# Side-chain replacements in a minibinder for a Mut7-C RNase domain protein

The target is a Mut7-C RNase domain-containing protein from Methanomicrobiales.

Target sequence: MTHEPRFLVDRMLGPLTRYLRLLGYDTGSADSLPPGNPKEDTNLLQWAEREERILLTRDRELAGRAGGRGFYIGEKEILDQLAFLKERGLIDLSVRLIRCSICNSLLEDAPEEEIRGADYAPTGERGPTFRWCPSCRRLYWMGSHTDDIIGRIDTLNQRSE

Starting binder: QKKYRFLLSNGDILDVEVTELFGLYIFEITIKKKDSEEEKRIIFLSPDLKDLEDFIEQFEKNNGVTATKIKKQ

Predicted structure:
Amino acid sequence: MTHEPRFLVDRMLGPLTRYLRLLGYDTGSADSLPPGNPKEDTNLLQWAEREERILLTRDRELAGRAGGRGFYIGEKEILDQLAFLKERGLIDLSVRLIRCSICNSLLEDAPEEEIRGADYAPTGERGPTFRWCPSCRRLYWMGSHTDDIIGRIDTLNQRSE
Amino acid sequence: QKKYRFLLSNGDILDVEVTELFGLYIFEITIKKKDSEEEKRIIFLSPDLKDLEDFIEQFEKNNGVTATKIKKQ
């Protein structure tokens, strides 16, 4: 049974949302809510509880109100934020084209007509596997050297658990 | 983090956004047709910024166009 954690990220952590989705995690974002709502914090807490999401925030008070479901993120750099989550066992650092980084939809195998119309994709070699966001109508693929990047992510894991 | 706009010789626009994370570049490319509201959107990832140049060159070849970079104001 696969019960990967699901996240909700506050407005101050916008870039983290995209990267958690790139790592394959279902990640909601406060950016999907109208800005300037004085009840935003309460709405985030209710959303996280309703959908059983881990709330990630730069606001210590909000993290505390979320209890065991909330994590304060004090790191400023994205790699440090991801390392923090990895060290707590919340994520794996593997790039998996499973979720659209923009809209959170599940990616699908790309339709043949979309691949065919994208003759600008890598040519002359066995092409990469193409993925597709049906909501955003975006084509995704991995370049030929991304294995090196995954190895660099694994180096973060070697920082003694 | 950086944004580029290319004017294609057929009047279409190619918008590119490049984000760097983990030493990995995320290229978000939007192809805007001159006479259509339809946009095609592409994301690919590579550790090498040169892959964007190769993409543009291949795009030019495959579509029979010339891309001229213009800076966004």

All structures and binding outcomes here are computer predictions, not measurements.

## I43→L

What does rearranging a branched side chain in the binder's fourth strand do?

Result: The modelled interaction gets stronger, and this variant becomes the incumbent, the best design so far. The starting binder has no reliable placement on the target. Now L43 rests against target L22, R138 and Y140 and forms backbone hydrogen bonds with L139 and W141. Leucine's shape may suit this strand pairing better.

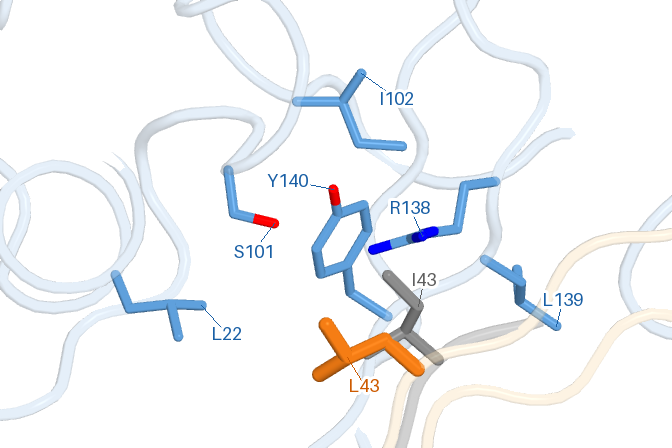
I43→L near target L22, R138 and Y140, with the old side chain gray, the new one orange and target residues blue. Throughout, dashed lines are the polar contacts of just the one model drawn; the description keeps to bonds found in a majority of the models.

## N62→H

How does histidine compare with asparagine in the binder's helix?

Result: It is expected to help, and is kept. N62 has no lasting contact, whereas H62 lies against target D119, perhaps because the ring reaches farther.

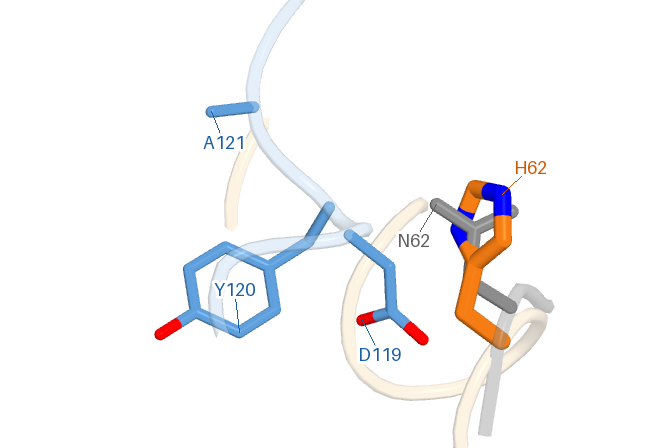
N62→H beside target D119, Y120 and A121.

## L24→F

What happens with an aromatic ring in the binder's third strand?

Result: The predicted interaction weakens. F24 keeps leucine's contact with target I149 and adds I153, while binder G23 gains a backbone hydrogen bond to R152. However, binder L21 loses target L82, so the ring may shift nearby packing.

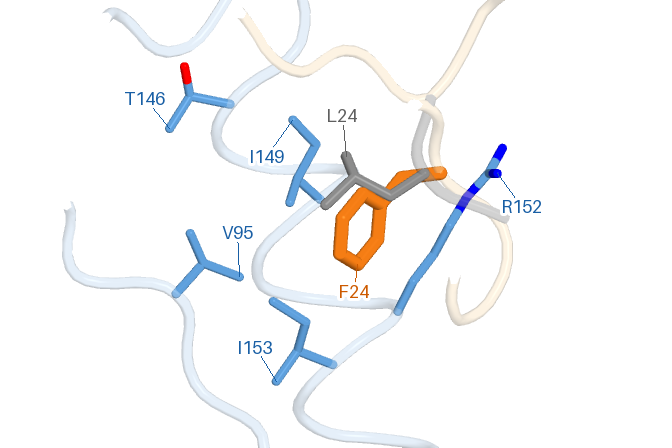
L24→F near target I149, R152 and I153.

## L24→M and F44→Y

How do a flexible methionine and an added hydroxyl fare together?

Result: The pair is expected to hurt badly. In the incumbent, L24 meets target I149 and F44 meets target W141. The variant cannot be placed with confidence, and either replacement could be responsible.

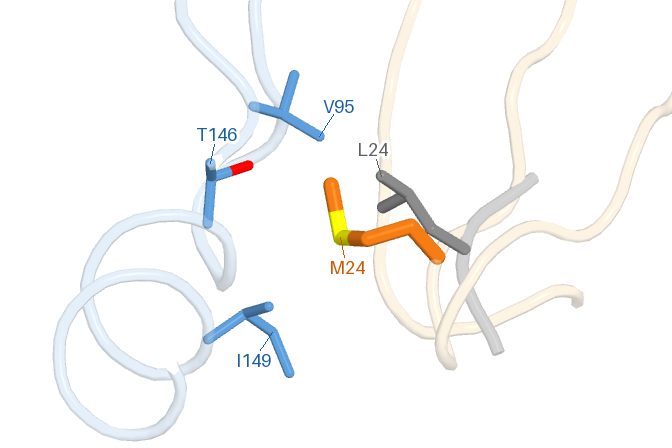
L24→M near target V95, T146 and I149.

## T30→D and L45→F

What about an acid in the third strand and a ring in the fourth?

Result: The modelled interaction gets much weaker. Binder T30 has no stable contact, but L45 touches target V95 and L97 and pairs its backbone with W141 and G143. The variant has no dependable binding position, leaving the cause unresolved.

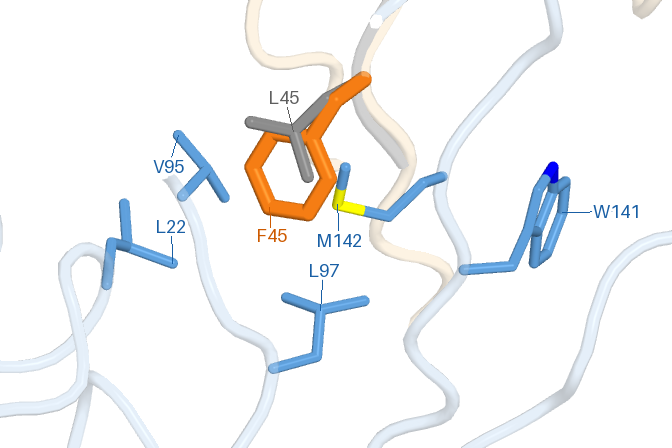
L45→F overlaid on the earlier design's pose, near target V95, L97 and W141.

## I42→D

How does a charge behave at binder position 42?

Result: It is predicted to hurt greatly. I42 sits against target Y120 and W141. D42 hydrogen-bonds to Y120 and the L139 backbone but gives up W141. Binder F55 also loses W141, and binder R41 loses its bonds to target C136 and L139. Polar bonds seem a poor trade for hydrophobic packing here.

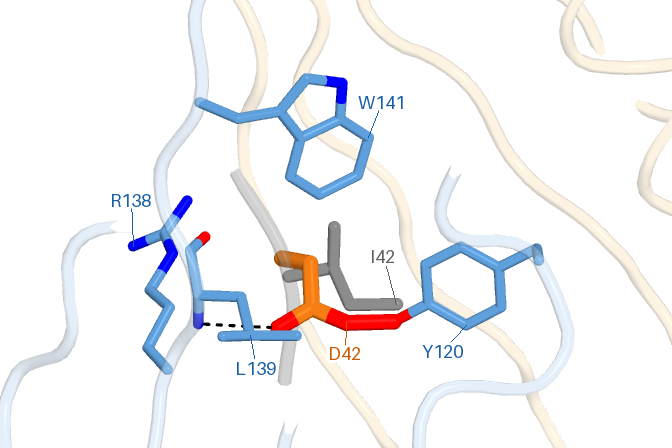
I42→D among target Y120, L139 and W141.

## T19→D and F22→L

What follows from an acid in the second strand and a smaller loop residue?

Result: The modelled interaction strengthens, and both replacements carry forward. D19 keeps threonine's contact with target Y19 and adds a hydrogen bond to it. Binder L22 retains target I153 but exchanges L79 and L82 for L93. Binder L24 and P47 gain target V95 and T146, respectively. Neither replacement can be credited alone.

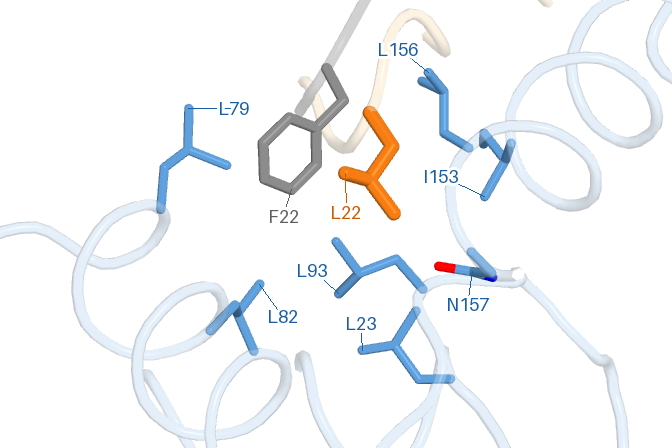
F22→L near target L79, L82, L93 and I153.

## F55→M and Q58→V

How does the binder's helix respond to two smaller side chains?

Result: Predicted binding becomes far weaker. F55 touches both target Y120 and W141, but M55 keeps only Y120. Position 58 goes from grazing Y120 to grazing D119. Losing aromatic packing is a plausible cause, though the replacements are not separated.

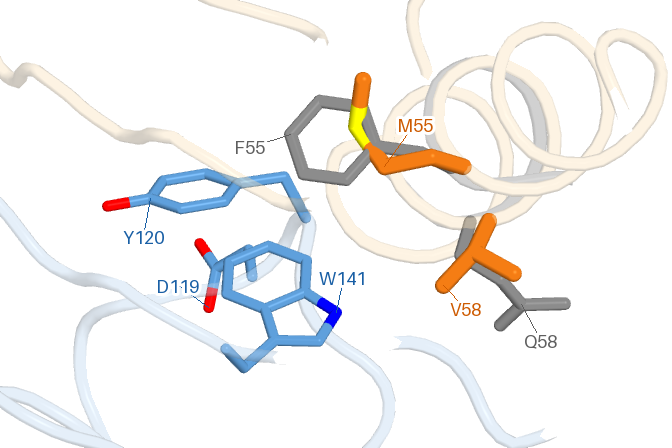
F55→M and Q58→V beside target D119, Y120 and W141.

## I42→V

What does removing one carbon at binder position 42 do?

Result: It is expected to hurt. Like isoleucine, valine touches target Y120 and W141, and it adds L139. These contacts do not explain the decline.

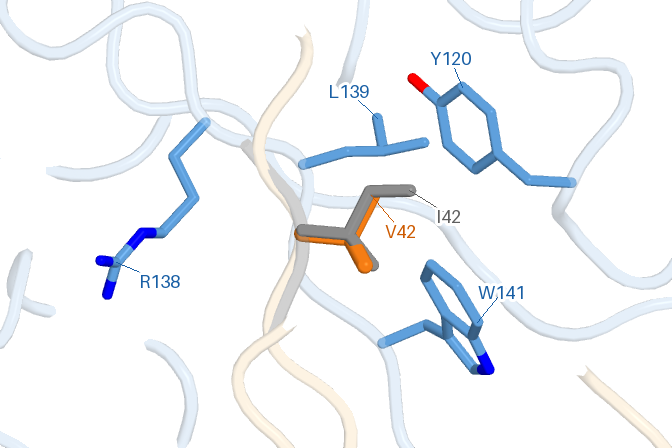
I42→V near target Y120, L139 and W141.

## T30→D and L45→F with D19 and L22

How does this pair behave in the updated binder?

Result: The modelled interaction is about unchanged, so the incumbent stays. D30 finds no lasting partner. F45 retains leucine's backbone bonds and contact with target M142, adding L22, V95 and L97. Meanwhile, binder L24 loses V95 and binder H62 loses a hydrogen bond to target D119. The pair's effect evidently depends on the surrounding sequence.

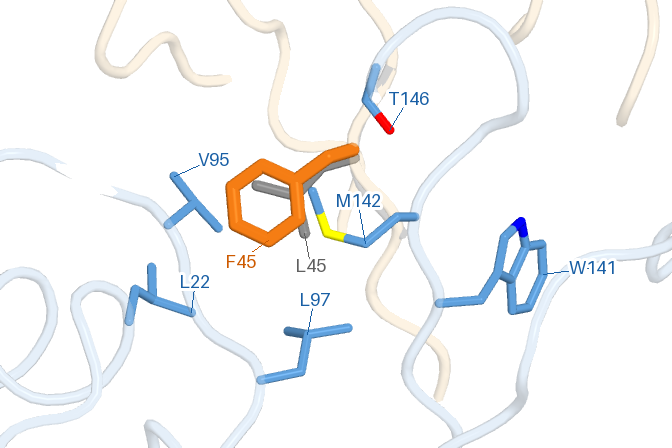
L45→F among target L22, V95, L97 and M142.

## I42→V and L45→R

What happens when valine and arginine enter the fourth strand together?

Result: The modelled interaction weakens sharply, with no trustworthy placement left. In the incumbent, I42 touches target Y120 and W141, and L45 touches M142. A charge near hydrophobic target V95 and L97 could be costly, but valine alone is also predicted to hurt this incumbent.

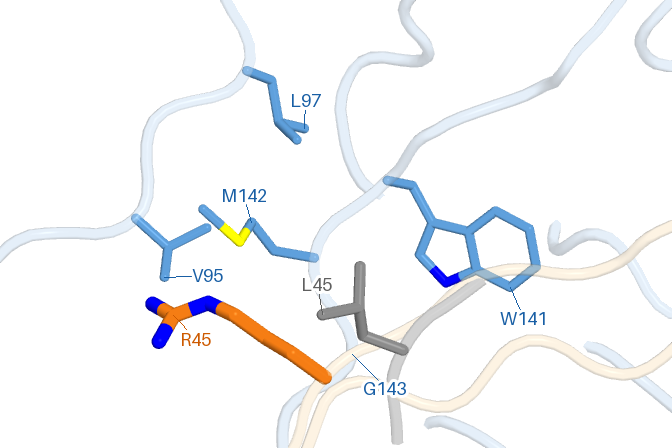
L45→R near target V95, L97 and M142.

## L24→V

How does a shorter side chain fare at binder position 24?

Result: Shortening it is expected to hurt. L24 reaches target V95, T146 and I149, while V24 reaches only I149. Binder L45 and P47 also lose contacts, although the loop before V24 gains some. With both phenylalanine and valine faring worse, leucine's size and shape seem to matter.

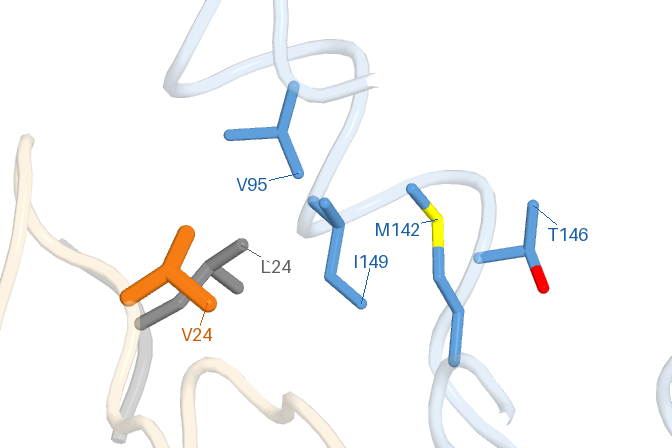
L24→V near target V95, T146 and I149.

## F59→Y

What does a hydroxyl on this helix ring change?

Result: Predicted binding holds about level, and F59 stays. Either ring lies against target Y120. A new salt bridge between binder E38 and target R137 brings no clear benefit.

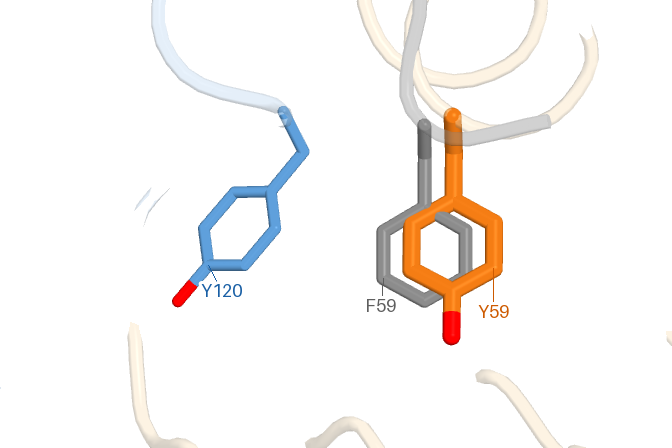
F59→Y beside target Y120.

## L14→M and T30→D

How does the aspartate fare alongside a second-strand methionine?

Result: The modelled interaction gets stronger, making this the new incumbent. Unlike threonine, D30 forms a salt bridge with target R138. Binder I26, E28 and K40 gain contacts with target L22, R138 and Y120, respectively. Position 14 has no persistent contact before or after. Charge pairing is a plausible explanation, but M14 may contribute indirectly.

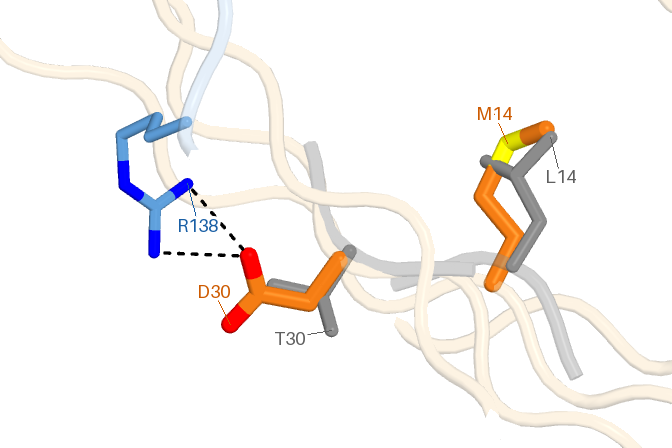
T30→D and L14→M, with target R138.

## I42→V with M14 and D30

What does valine do in this background?

Result: The predicted interaction barely changes, and I42 remains. Both residues touch target Y120 and W141 and make a backbone hydrogen bond to R138. Binder L24 trades target V95 for T146. Valine's earlier cost appears to depend on context.

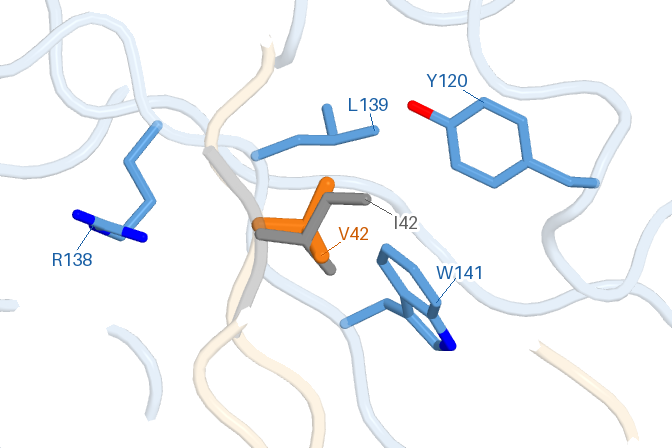
I42→V near target Y120, R138 and W141.

## D51→E

What comes of lengthening an acid in the binder's helix?

Result: Modelled binding is much the same, so the incumbent stands. D51 only brushes target S144, while E51 touches G143 and S144 and hydrogen-bonds to the S144 backbone. Extra contact need not mean a better design.

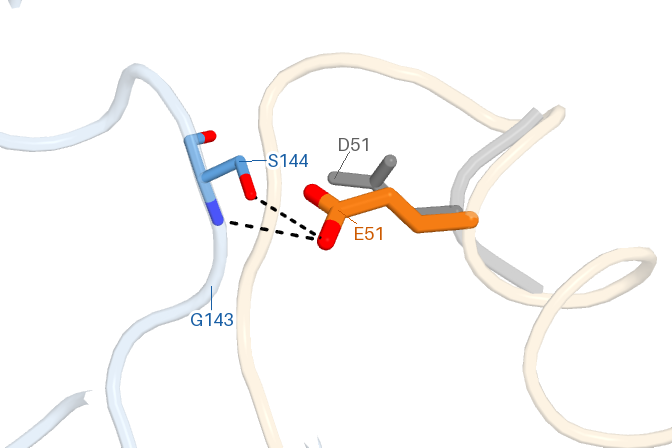
D51→E beside target G143 and S144.

## L45→H

How does a polar ring behave at binder position 45?

Result: It is expected to hurt considerably. H45 preserves the backbone bonds and contact with target M142, and adds V95. Binder D19 gains a salt bridge with target R18, but binder I26, P47 and H62 each lose an interaction. Histidine's polarity may suit this hydrophobic patch poorly.

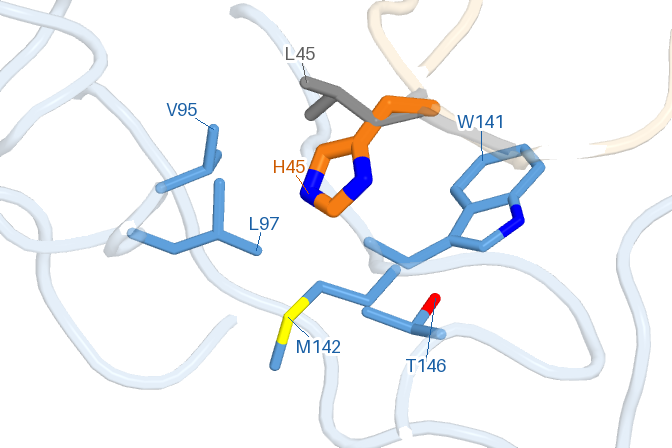
L45→H among target V95, L97 and M142.

## The resulting design

The best design carries L14→M, T19→D, F22→L, T30→D, I43→L and N62→H. Its predicted interaction is far stronger than at the start, and its interface is confidently modelled.

Final binder: QKKYRFLLSNGDIMDVEVDELLGLYIFEIDIKKKDSEEEKRILFLSPDLKDLEDFIEQFEKHNGVTATKIKKQ

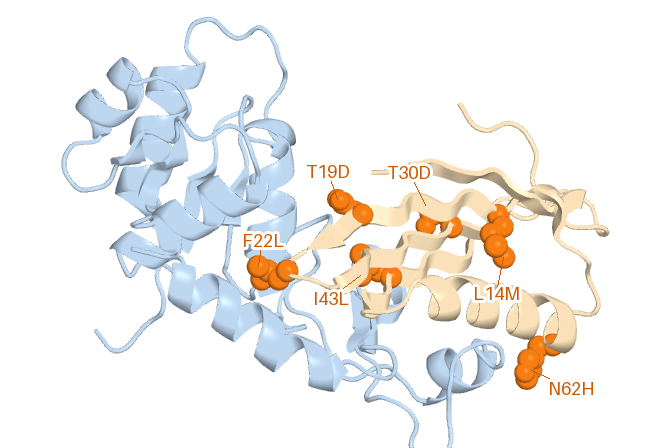
The final complex, with the target pale blue, the binder pale orange and changed side chains as orange spheres.

## What this target wants

The predictions favor a binder strand, residues 41–45, whose backbone pairs with target L139, W141 and G143. Leucine suits positions 43 and 45. Around target Y120 and W141, they favor hydrophobic I42 and retaining aromatic F44 and F55, though those two are changed only in pairs. Position 59 accepts phenylalanine or tyrosine, and H62 reaches target D119.

Binder L22 and L24 cover the hydrophobic target residues L93, V95, I149 and I153. Acids fit nearby polar partners: binder D19 meets target Y19, while binder E28 and D30 meet target R138.

The predictions argue against aspartate at 42, histidine and probably arginine at 45, and phenylalanine or valine at 24. Valine at 42 and phenylalanine at 45, the latter tried only with D30, are neutral at best.